The target was the bacterial acetyltransferase YpeA: MKIRPFQPADEAGVIALWQACGLTRPWNDPHRDIQRKLGEQPELFLVATGADGALLGSAMVGFDGHRGWVYYLAVSPDHRRMAIGRALMHEAERLLTERGCPKINLLVRSSNAEVVAFYRRLGYTQDDVISLGRRLIHDT

The starting binder was a nanobody: QLQLVESGGGLVQAGGSLRLSCTASGSTVVMGWFRQGPGKEREFVAYIFPISGKIYYADSVKGRFTISRDNAKNTLYLQMNSLKSEDTAVYYCAAIAVRRIGHMVWGKGTRVTVSS

The modelled site centred on a helical stretch of the target from P8 to A20, together with helical H31 and loop residues around D29, L55 and P77. Residues are numbered sequentially along each chain, without an antibody numbering scheme. All structures, and all verdicts on whether binding rose, fell or held, were computed rather than measured. Each step was made on, and compared with, the parent sequence, meaning the best design up to that point.

Step 1 was Y56N, and predicted binding went down. Binder Y56, at the end of CDR2, had hydrogen-bonded to target D29 and rested against target H31. The variant could not be placed reliably on the target, perhaps because the shorter asparagine gave up reach and ring surface that this parent needed.

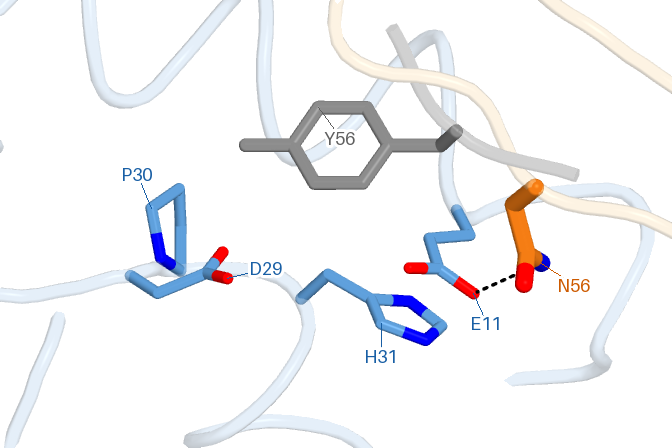
Binder Y56N is shown near target E11, D29, P30 and H31, with the old side chain gray, the new one orange and target residues blue. Dashes in these pictures mark polar contacts in a single prediction; the text follows the consensus of the predictions, so the two can differ.

In step 2, scoring A97S suggested essentially unchanged binding. Neither alanine nor serine at this CDR3 position kept a steady contact with the target, so the added hydroxyl apparently had little to gain or disturb. The parent sequence was retained.

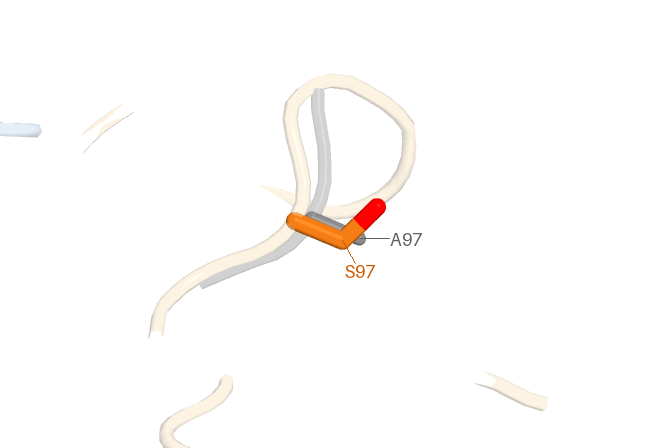
Binder A97S is shown, with no target residue close enough to draw.

According to the prediction, I101L/M104T in step 3 made the binder far worse at holding the target. In CDR3, I101 had nestled against target L17 and A20, while M104 only grazed target A12 and G13. No dependable complex emerged for the variant. Leucine branches differently from isoleucine and may have fitted that hydrophobic patch poorly, although M104T could also have been responsible.

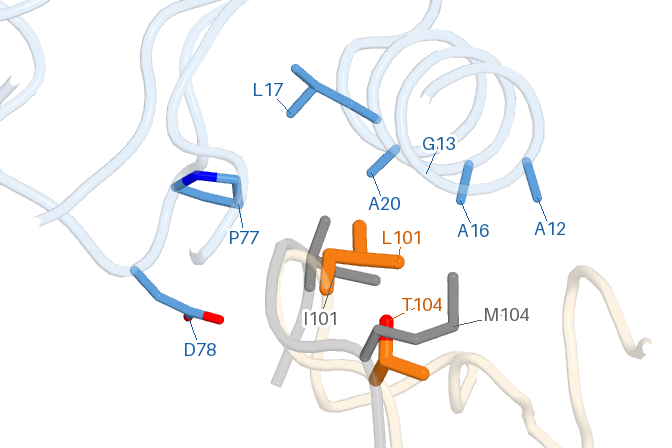
Binder I101L/M104T is shown with target A12, G13, A16, L17, A20, P77 and D78.

The computed call for step 4, Y47R/R100Y, was that binding fell sharply. Binder Y47, at the start of CDR2, had hydrogen-bonded to target E11 and lain against E11, A12 and I15. Binder R100 had merely brushed target D78. The variant's position on the target was uncertain. Arginine can pair with glutamate, but it may have been a poor replacement for a ring lying on a helix. Neither substitution was tested alone.

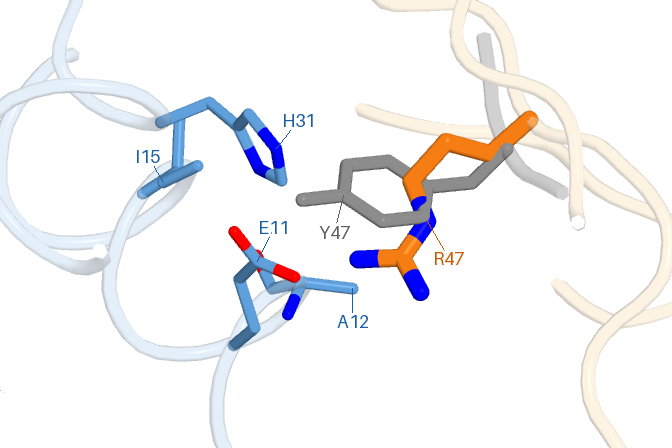
Binder Y47R is shown with target E11, A12, I15 and H31.

Scoring H103F in step 5 suggested poorer binding. Binder H103 had leaned on A54 in a target loop, and the variant found no convincing placement. Phenylalanine keeps a flat ring but is larger and lacks polar nitrogens, which may have suited the surroundings of target D52 and H79 less well.

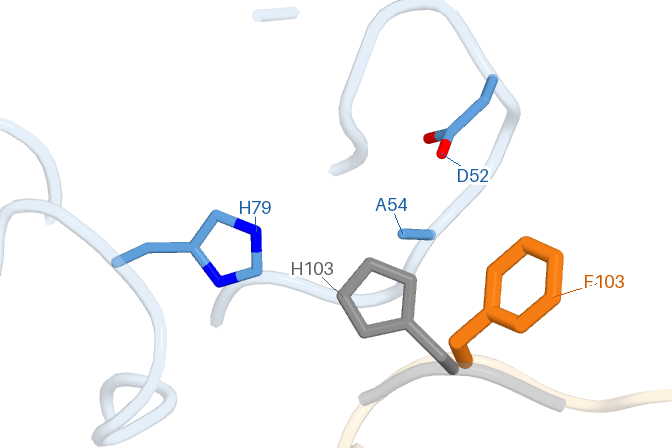
Binder H103F is shown with target D52, A54 and H79.

In step 6, T28I was predicted to make the binder better at holding the target. Neither residue at this CDR1 position touched the target steadily, but the neighbouring binder V29 gained a contact with target A16. The benefit therefore seemed indirect, possibly a shift in how the loop sat. This variant became the parent sequence.

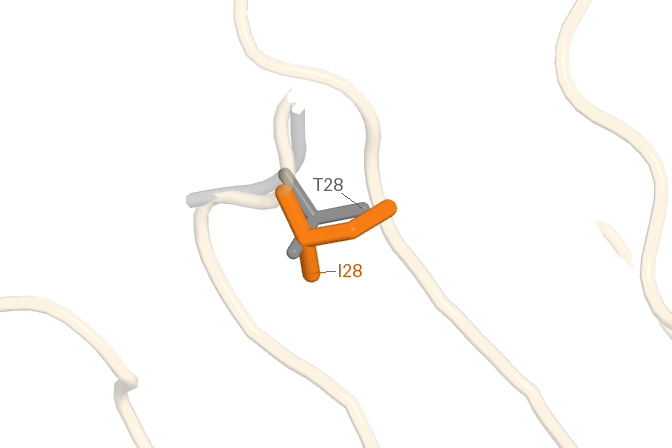
Binder T28I is shown, with no target residue near enough to appear.

For step 7, I96D/R99Y, the call was a large drop in predicted binding. Both CDR3 residues had made only glancing contacts, I96 with target G13 and A16, and R99 with target D78. The variant could not be positioned with confidence. A carboxylate beside a nonpolar helix face may have been costly, as may the loss of a positive charge near target D78.

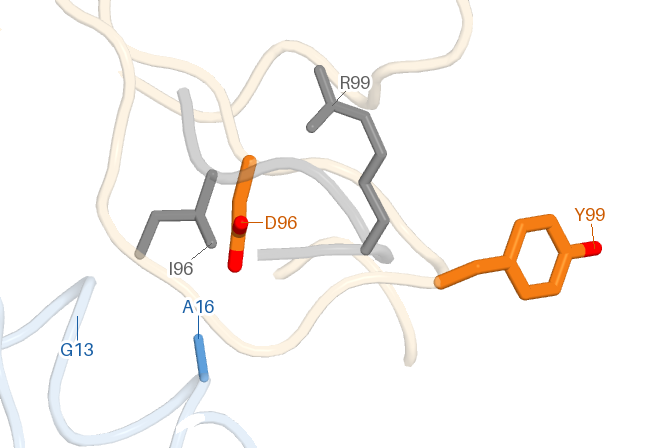
Binder I96D/R99Y is laid onto the parent's pose, beside target G13 and A16.

Scoring V29F/I51E in step 8 suggested much poorer binding. Binder V29 had rested on target A16, whereas I51 in CDR2 had no lasting target contact. The variant gave no trustworthy bound arrangement. Phenylalanine may have been too bulky for the space against the helix, though this step could not separate that effect from the new charge.

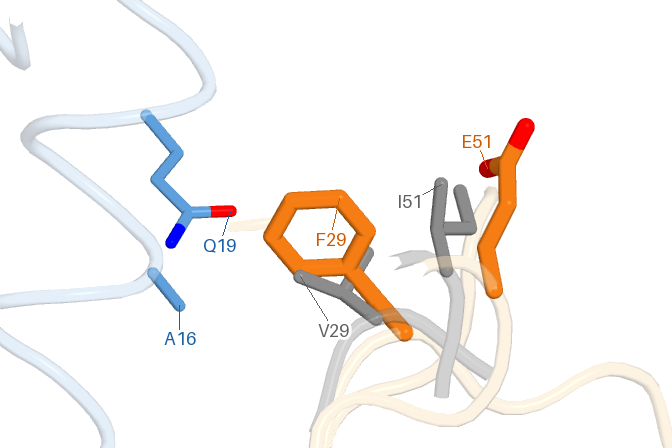
Binder V29F/I51E is shown with target A16 and Q19.

Step 9 repeated Y56N, which this time was predicted to leave the binder no better or worse at holding the target. Asparagine lost the hydrogen bond to target D29 but stayed against target H31. The parent differed from that of step 1 only by T28I, which suggested that this background depended less on the tyrosine. The substitution was not kept at this step.

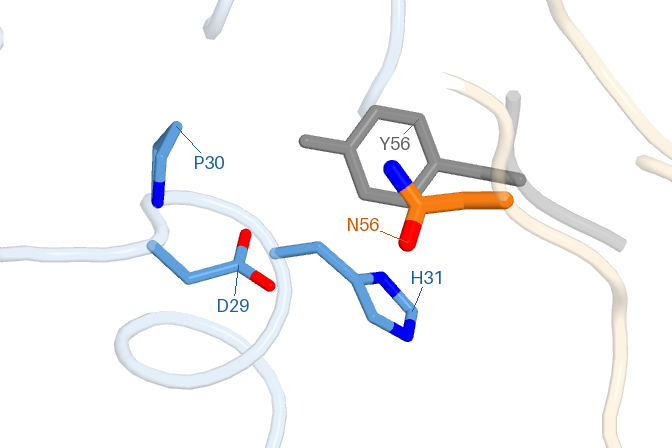
Binder Y56N is shown with target D29, P30 and H31.

Step 10 repeated A97S, and predicted binding was flat. Once again neither side chain engaged the target steadily, which probably explained the indifference. The parent sequence kept its alanine.

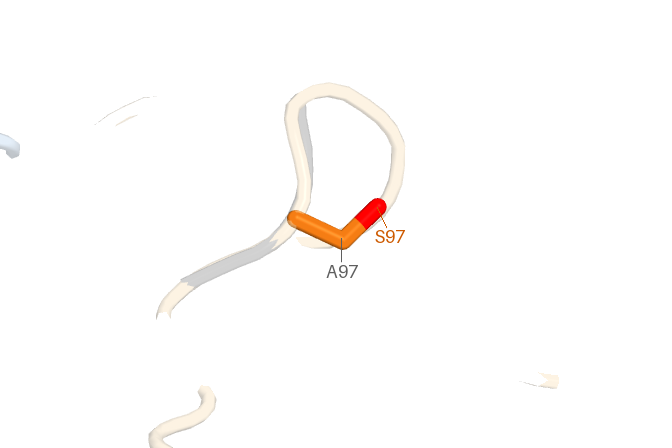
Binder A97S is shown, with no target residue within drawing range.

In step 11, scoring Y47F/F49Y suggested far poorer binding. Binder Y47 had hydrogen-bonded to target E11 and touched E11 and A12, while F49 had covered target I15, A16 and Q19. The variant had no reliable placement. One ring lost the hydroxyl that could bond to glutamate, and the other gained a hydroxyl at a largely nonpolar patch. Either change, conservative as it looked, could have done the damage.

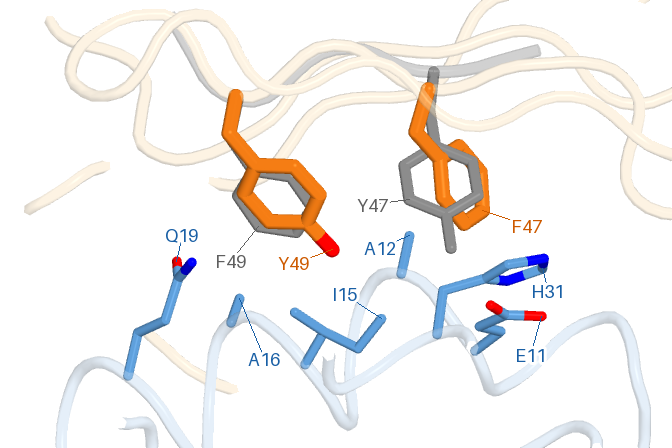
Binder Y47F/F49Y is shown with target E11, A12, I15, A16, Q19 and H31.

According to the prediction, I51E/Y56R in step 12 improved the binder's hold on the target. Binder R56 still lay against target H31 and hydrogen-bonded to it, whereas tyrosine had bonded to target D29. Binder E51, like the isoleucine before it, made no steady target contact. The new bond may have helped, as may a more polar CDR2 surface, but neither was isolated. The tolerance of E51 here also pointed to V29F as the likelier problem in step 8. Both substitutions joined T28I in the parent sequence.

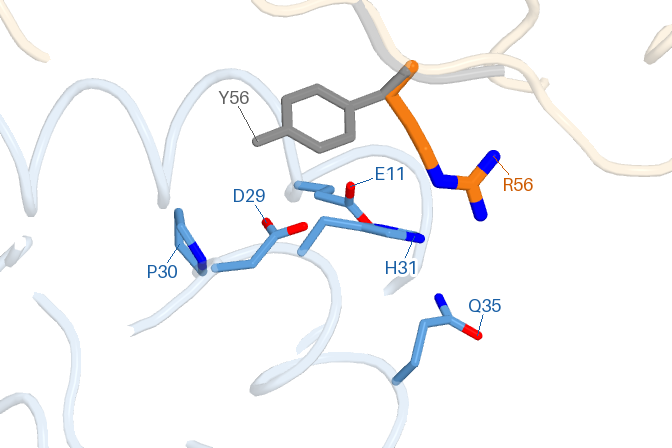
Binder Y56R is shown with target E11, D29, P30, H31 and Q35.

The call for step 13, F49Y/G102L, was that modelled binding dropped steeply. Binder F49 had sat on target I15, A16 and Q19, and G102 in CDR3 had formed a backbone-to-backbone hydrogen bond with target L55. No convincing complex was obtained. The extra hydroxyl may have disturbed the helix contact, or leucine may have crowded the backbone pairing.

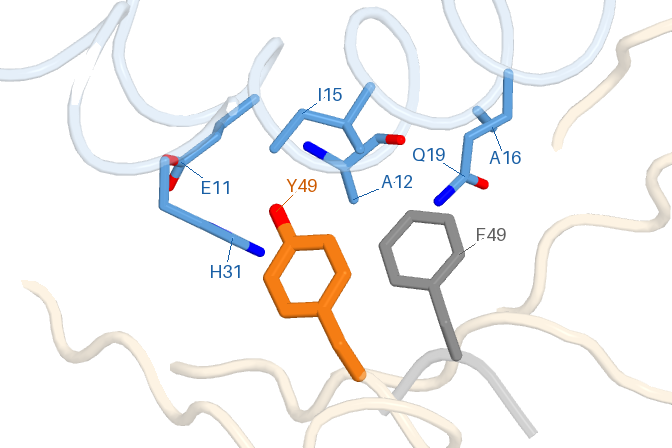
Binder F49Y is shown with target E11, A12, I15, A16, Q19 and H31.

Scoring G102I/H103G in step 14 suggested much weaker binding. In the parent, G102 had made its main-chain bond to target L55, and H103 had touched target A54 and H79. How the variant would sit remained unresolved. It added bulk where the chains approached closely and removed a contacting ring next door, and both were plausible costs.

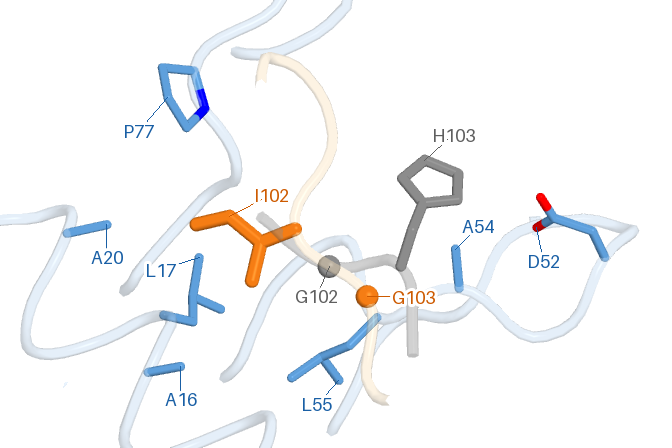
Binder G102I/H103G is shown with target A16, L17, A20, D52, A54, L55 and P77.

In step 15, G102L alone was predicted to make the binder far worse at holding the target. The parent's backbone bond to target L55 gave way to a model with no dependable placement. Glycine has no side chain and allows unusual backbone angles, so it probably permitted an approach that leucine could not. This substitution was enough to account for step 13, leaving the effect of F49Y itself unknown.

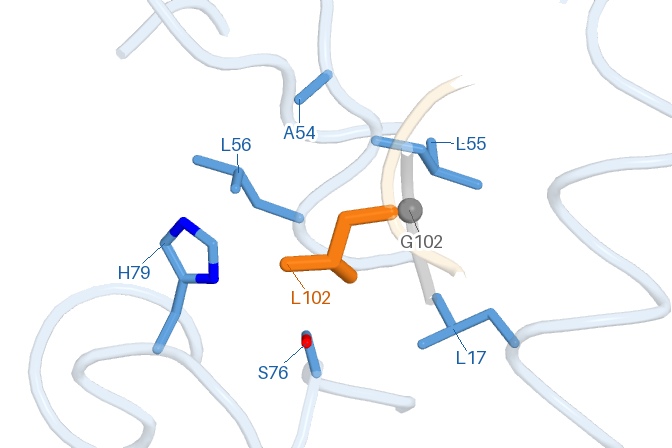
Binder G102L is shown with target L17, A54, L55, L56, S76 and H79.

For step 16, R56N/V98P, computed binding went up. Binder N56 kept both the hydrogen bond and the packing that arginine had made with target H31, and neither valine nor proline at CDR3 position 98 contacted the target steadily. These contacts did not explain the gain. Proline may have stiffened the loop in a useful shape, but it was not tested alone. Both substitutions were kept.

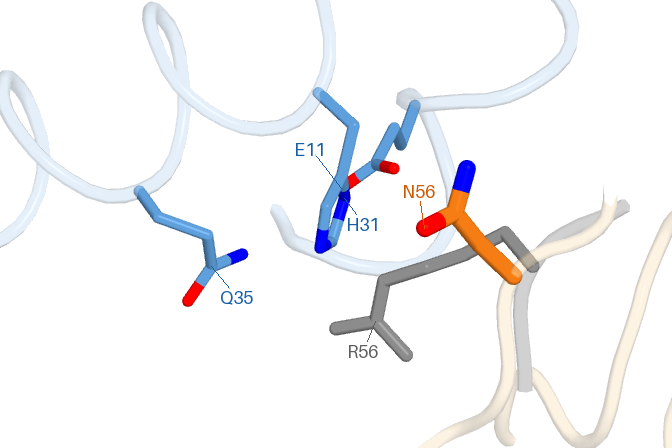
Binder R56N is shown with target E11, H31 and Q35.

The best design overall carried T28I/I51E/Y56N/V98P relative to the start: QLQLVESGGGLVQAGGSLRLSCTASGSIVVMGWFRQGPGKEREFVAYIFPESGKINYADSVKGRFTISRDNAKNTLYLQMNSLKSEDTAVYYCAAIAPRRIGHMVWGKGTRVTVSS

Its predicted binding was far better than that of the starting nanobody, and its interface was modelled with moderate confidence.

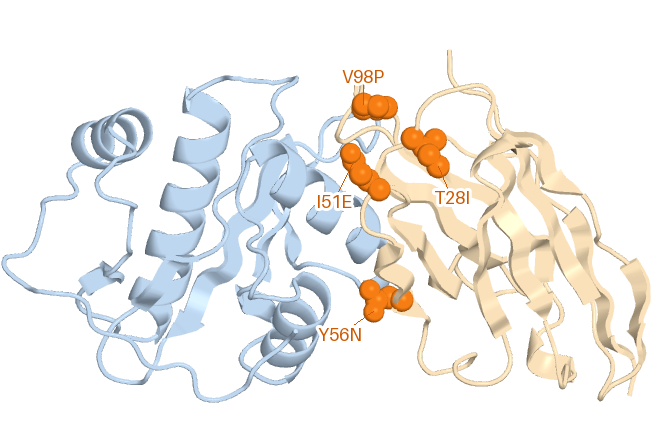
The whole final complex is shown with the target pale blue, the binder pale orange and the side chains that differ from the start as orange spheres.

Against this target, the predictions favored two aromatic binder residues on the helix: Y47, with a hydroxyl for target E11, and F49, with a plain ring over target I15, A16 and Q19. In CDR3 they favored hydrophobic I101, which in the final model touched target L17, A20 and P77 and made backbone hydrogen bonds to S76 and D78. Beside it they favored glycine at binder position 102, for the backbone pairing with target L55, and histidine over phenylalanine at 103, against target A54. Binder F34 on target A9 and a salt bridge from binder K54 to target D29 completed the modelled interface, though neither position was varied.

Binder position 56 was more permissive, with tyrosine, arginine and asparagine each able to meet target H31 in a suitable background. Away from direct contact, the predictions favored binder I28, while E51 and P98 were favored only as parts of paired substitutions. The clearest things to avoid were bulk at binder position 102 and phenylalanine at 103. On the weaker evidence of paired substitutions, the predictions also argued against altering binder Y47, F49 or I101, enlarging V29, or placing a negative charge at position 96.